The target is a bacterial DUF2442 domain-containing protein: MLHLIDAKYVSDYRIWVSFDDGSDGVVNLSNLLKGPIFEPLKEFDQFKAFTVDPELETVVWSNGADLAPEFLKAHLEPNH

The starting binder is a nanobody (VHH), numbered sequentially along its chain: QVQLVESGGGLVQAGGSLRLSCAASGSTSSINRVGWYRQAPGKERELVAAIILDNGRTYYADSVKGRFTISRDNAKNTVYLQMNSLKPEDTAVYYCAANVVAELKKYWGQGTQVTVSS

All structures here are computed, and every effect on binding is inferred from those models rather than measured.

The first step combines Y59W in CDR2 with V101L and L104W in CDR3, and binding is expected to decrease relative to the starting design. In that design, Y59 rests on target I5 and D20 and hydrogen-bonds to the D20 backbone, V101 lies against target K8 and W16, and L104 covers target V10. All three side chains grow, which may crowd the interface, but the variant cannot be reliably placed on the target and no single mutation can be blamed. The starting design remains the reference.

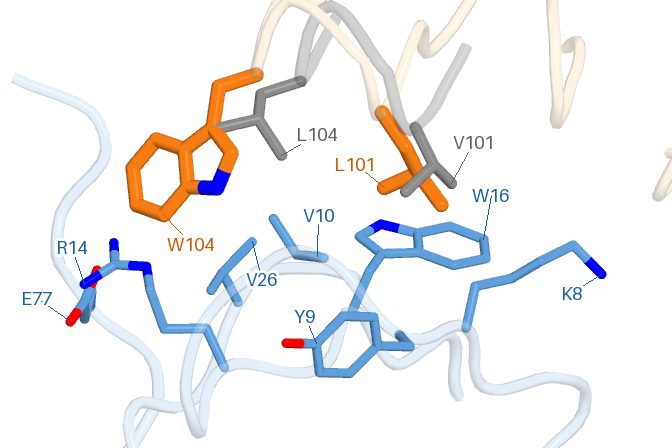
L104W and V101L near target K8, V10, W16 and V26, with old side chains in gray, new ones in orange and target residues in blue. These views use one predicted model apiece and draw its polar contacts as dashes; some don't hold up in repeat predictions, and the text doesn't count them.

Once D54Y is in CDR2, predicted affinity is lower. D54 forms a salt bridge with K8, on a target strand, and a neutral tyrosine cannot supply that charge. The model settles on no convincing complex.

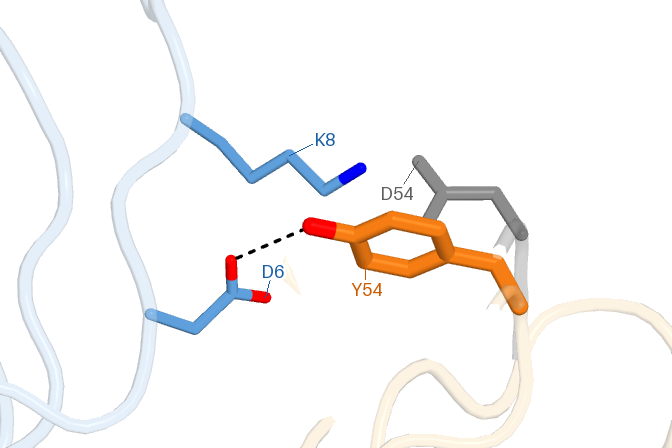
D54Y beside target D6 and K8.

Introducing D54F decreases predicted affinity, again without a dependable binding mode. Both aromatic rings remove the partner for target K8, suggesting that charge is more useful here than added nonpolar surface. D54 stays.

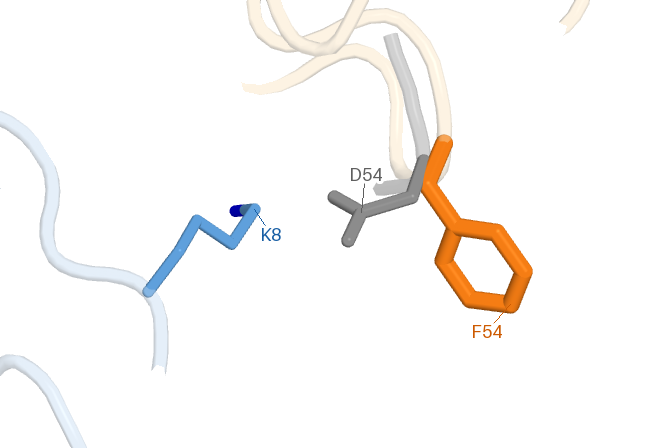
D54F, laid onto the earlier design's pose, beside target K8.

Consider N99S in CDR3: relative to the reference, modelled affinity is lowered. N99 lies against target W16 while hydrogen-bonding to target D24. The shorter serine may be unable to do both, although the variant's placement is too uncertain to show this.

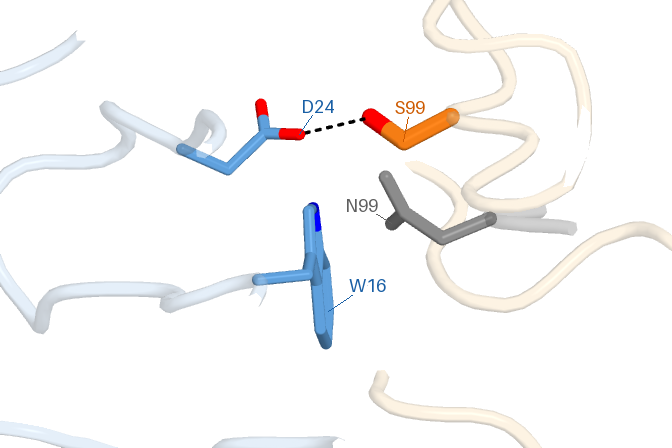
N99S with target W16 and D24.

In the presence of V101D, computed binding appears diminished. Valine offers a nonpolar surface to target W16 and K8. Aspartate could in principle pair with the lysine, but burying a charge beside tryptophan is probably costly. No reliable complex emerges, and V101 is kept.

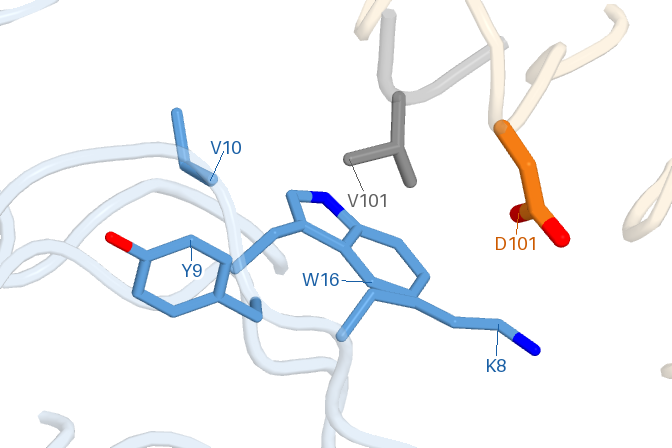
V101D near target K8, V10 and W16.

For the variant with N32W in CDR1, I52K and V101K, we'd expect weaker binding than the reference's. N32 only grazes target K8, I52 in CDR2 rests on target D6, and V101 touches target K8 and W16. A lysine at 101 could repel K8, but with three mutations and no trustworthy pose, the cause stays open.

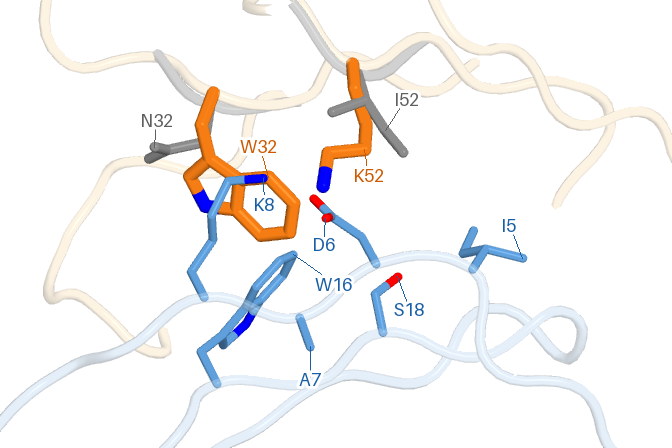
I52K and N32W, laid onto the earlier design's pose, near target D6, K8 and W16.

With A50L in CDR2, binding is expected to decrease. A50 just brushes target I5. Leucine might extend that hydrophobic contact, yet the variant's position on the target is uncertain, perhaps because there is too little room. The reference is still the starting design.

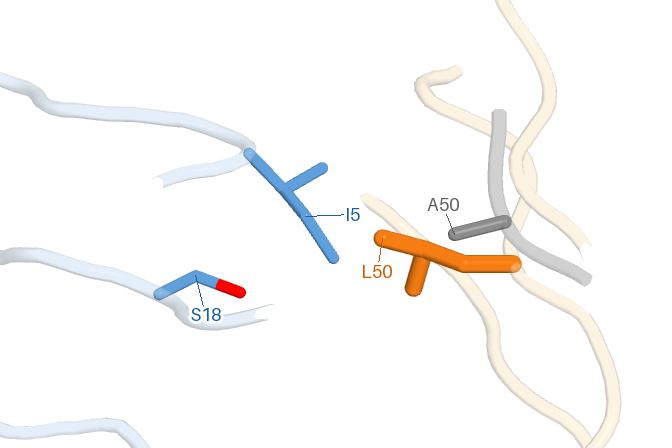
A50L beside target I5 and S18.

Once T28V and R33I in CDR1 and D54E in CDR2 are in the sequence, predicted affinity is much higher. Position 28 has no lasting target contact before or after. R33 touches and hydrogen-bonds to target S18, whereas I33 lies against target D6 and W16, and E54 preserves the salt bridge to target K8. Elsewhere, I52 gains target I5, L104 reaches target V26, and K106 in CDR3 hydrogen-bonds to the backbone of target G22. The binder seems to sit more snugly on the strands, though the gain belongs to the three mutations as a set. This variant becomes the reference.

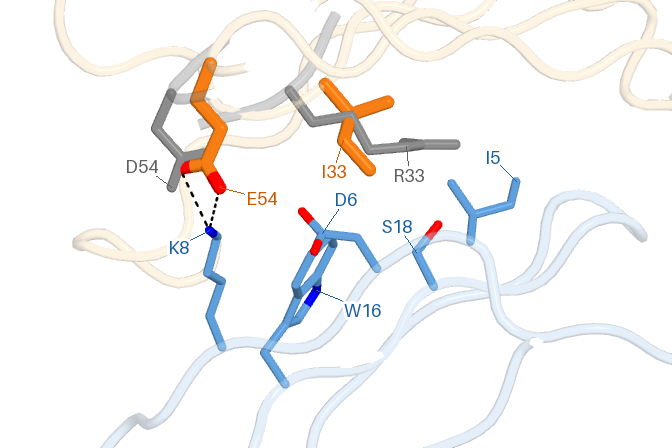
R33I and D54E with target D6, K8, W16 and S18.

Introducing S30R into CDR1 leaves predicted affinity essentially unchanged. Neither serine nor arginine holds a steady contact with the target, so the added charge has no evident partner. I33 loses its contact with target D6 at no apparent cost. The mutation is not carried forward.

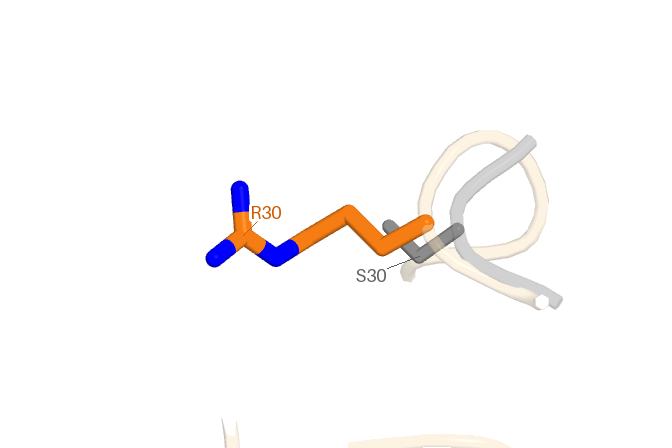
S30R, with no target residue close enough to be drawn.

Consider I33L: modelled affinity is raised relative to the reference. Isoleucine touches target D6 and W16, while leucine keeps only W16, so no new contact accounts for the gain. Leucine branches farther from the backbone and may simply fit the tryptophan ring better. The reference now carries T28V, R33L and D54E.

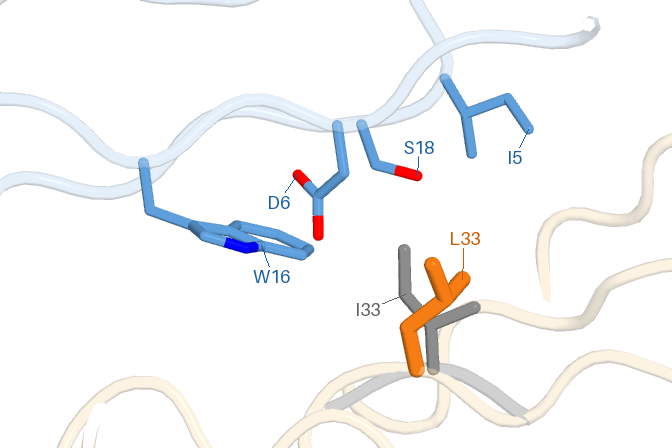
I33L near target D6, W16 and S18.

In the presence of N32L, computed binding appears greatly diminished. Where asparagine only skims target K8, leucine presses against K8 and target W16, and V101 loses its own contact with K8. The new side chain may be competing for a surface that CDR3 already covers well. N32 stays.

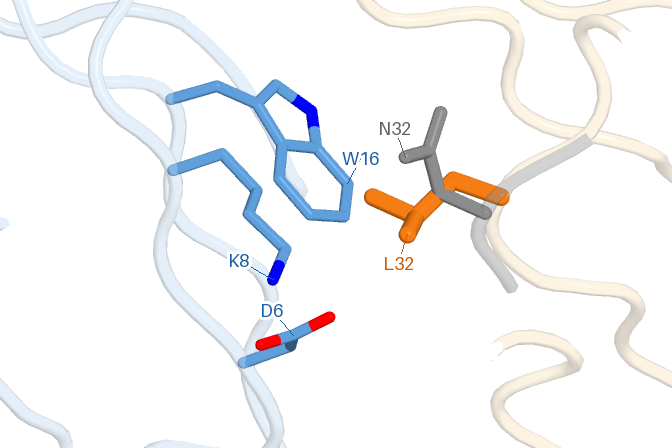
N32L with target D6, K8 and W16.

For the variant with L33P, V101L and L104R, we'd expect much weaker binding than the reference's. These residues form a hydrophobic patch, with L33 on target W16, V101 on target K8 and W16, and L104 on target V10 and V26. Proline restricts the backbone, leucine adds bulk, and arginine brings charge to a nonpolar contact. Any of these could contribute, and the model offers no credible arrangement to tell them apart.

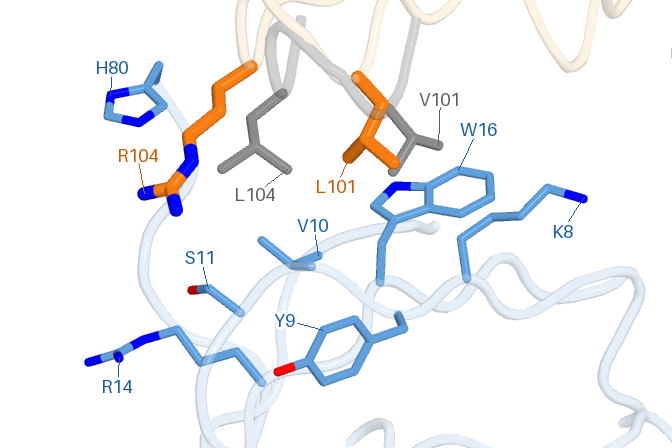
V101L and L104R near target K8, V10, R14 and W16.

With N32E and V34N in CDR1 together with N99S, binding is expected to decrease sharply. E32 lies against target K8 but also brings its negative charge close to target D6. Position 34 has no steady target contact in either form. S99 still touches target W16 but lacks asparagine's hydrogen bond to target D24. Both the repulsion and the missing bond are plausible costs, and the reference is unchanged.

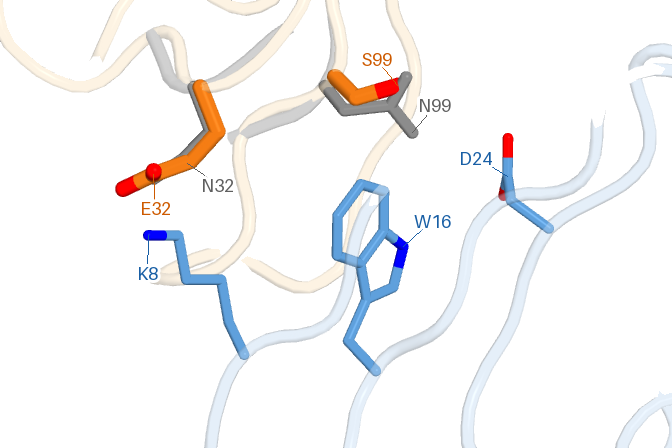
N32E and N99S with target K8, W16 and D24.

Once E54D restores the original aspartate, predicted affinity is about the same. Either acid forms the salt bridge with target K8, so the charge seems to matter more than side-chain length. This also suggests that D54E is not the main source of the earlier gain. The reference keeps E54.

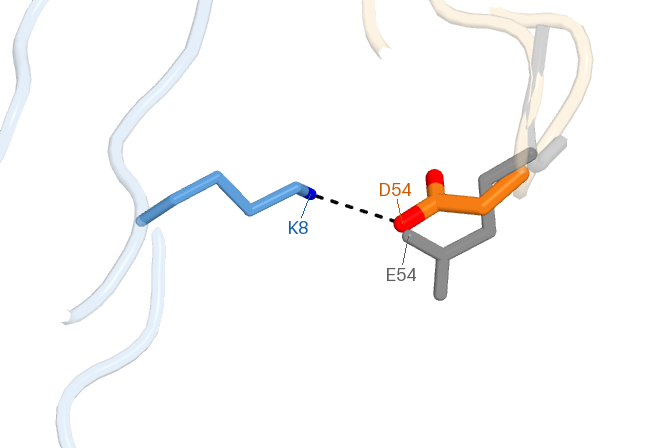
E54D beside target K8.

Introducing L33K, I52F and Y59W decreases predicted affinity. K33 keeps target W16 and adds a hydrogen bond to target S18 and a salt bridge to target D24. F52 retains target I5 and D6 and reaches W16. W59 touches target I5 and D20 but lacks the hydrogen bond that Y59 makes to the I5 backbone in the reference, and binder R57 now touches I5 and bonds to its backbone.

Meanwhile, framework L47 loses target D20, V101 loses target K8, and K106 loses its bond to the target G22 backbone. The new contacts apparently do not repay the disturbance to existing ones, and none of the three mutations is kept.

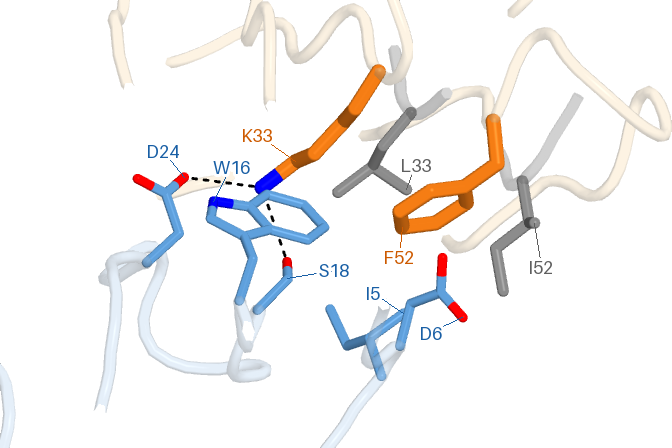
I52F and L33K with target I5, D6, W16, S18 and D24.

Consider S30E, V34M and N99I together: modelled affinity is greatly lowered. Positions 30 and 34 still have no steady hold on the target. I99 touches target W16 and D24 but cannot hydrogen-bond to the aspartate. L33 also loses W16, and Y59 gains contact with target D20 while losing its bond to the target I5 backbone. Position 99 is the likeliest cause, though this step does not isolate it.

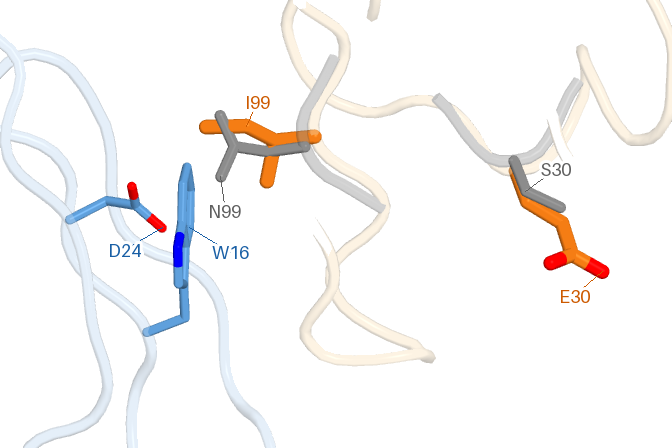
N99I and S30E, with target W16 and D24.

In the presence of N99F alone, computed binding appears greatly diminished. Phenylalanine lies against target W16 and D24, replacing a hydrogen bond with a nonpolar ring beside a carboxylate. K106 also loses its bond to the target G22 backbone. Covering the same residues does not seem to substitute for the polar interaction.

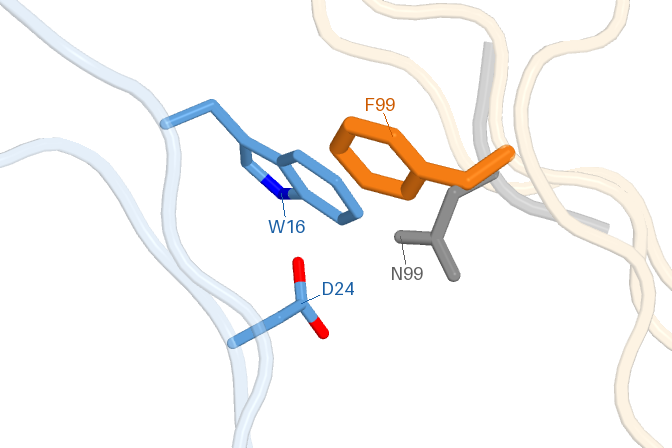
N99F with target W16 and D24.

For the N99T variant, we'd expect much weaker binding than the reference's. Threonine keeps target W16 but, despite its hydroxyl, makes no hydrogen bond to target D24. Serine, isoleucine and phenylalanine lack that bond too, suggesting that asparagine has both the reach and the donor group this site needs.

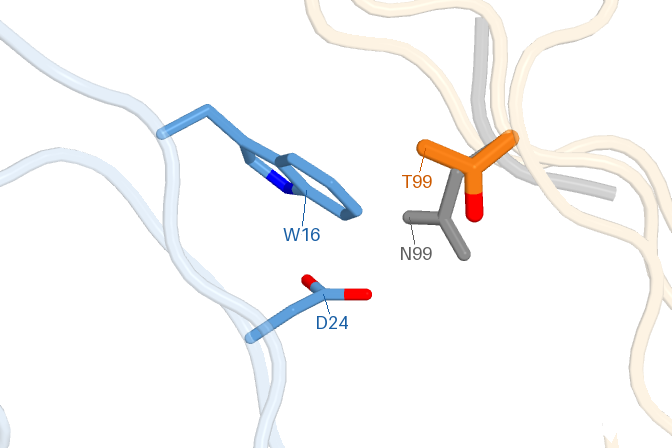
N99T with target W16 and D24.

The best design overall carries T28V, R33L and D54E. It has a confidently modelled interface and is predicted to bind much more strongly than the starting nanobody: QVQLVESGGGLVQAGGSLRLSCAASGSVSSINLVGWYRQAPGKERELVAAIILENGRTYYADSVKGRFTISRDNAKNTVYLQMNSLKPEDTAVYYCAANVVAELKKYWGQGTQVTVSS

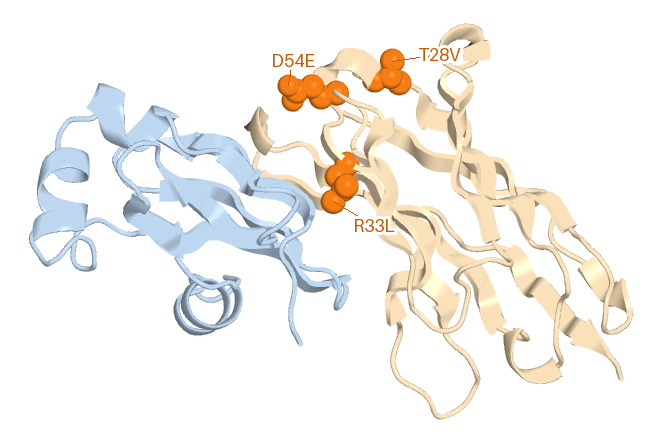
The whole final complex, with the target in pale blue, the binder in pale orange and side chains that differ from the start as orange spheres.

The predictions favor a binder that covers the target's strands around W16 with moderately sized aliphatic side chains and pairs with the charges on either side. That means leucine at 33 against target W16, an acid of either length at 54 for target K8, and asparagine at 99 to touch W16 while hydrogen-bonding to target D24. The best model also keeps V101 on target K8 and W16, L104 on target V10 and V26, I52 on target I5 and D6, and Y59 bonded to the I5 backbone. K106 pairs with target D24 and bonds to the target G22 backbone, while framework Y37 bonds to that same backbone and L47 rests on target D20 and G22. Most of these supporting residues are unmutated or changed only in combination, so their preferences are less certain.

The models disfavor aromatic rings at 54, every tested replacement for N99, leucine at 32 or 50, and aspartate at 101. Larger side chains that add contacts while displacing established ones also fare poorly in prediction.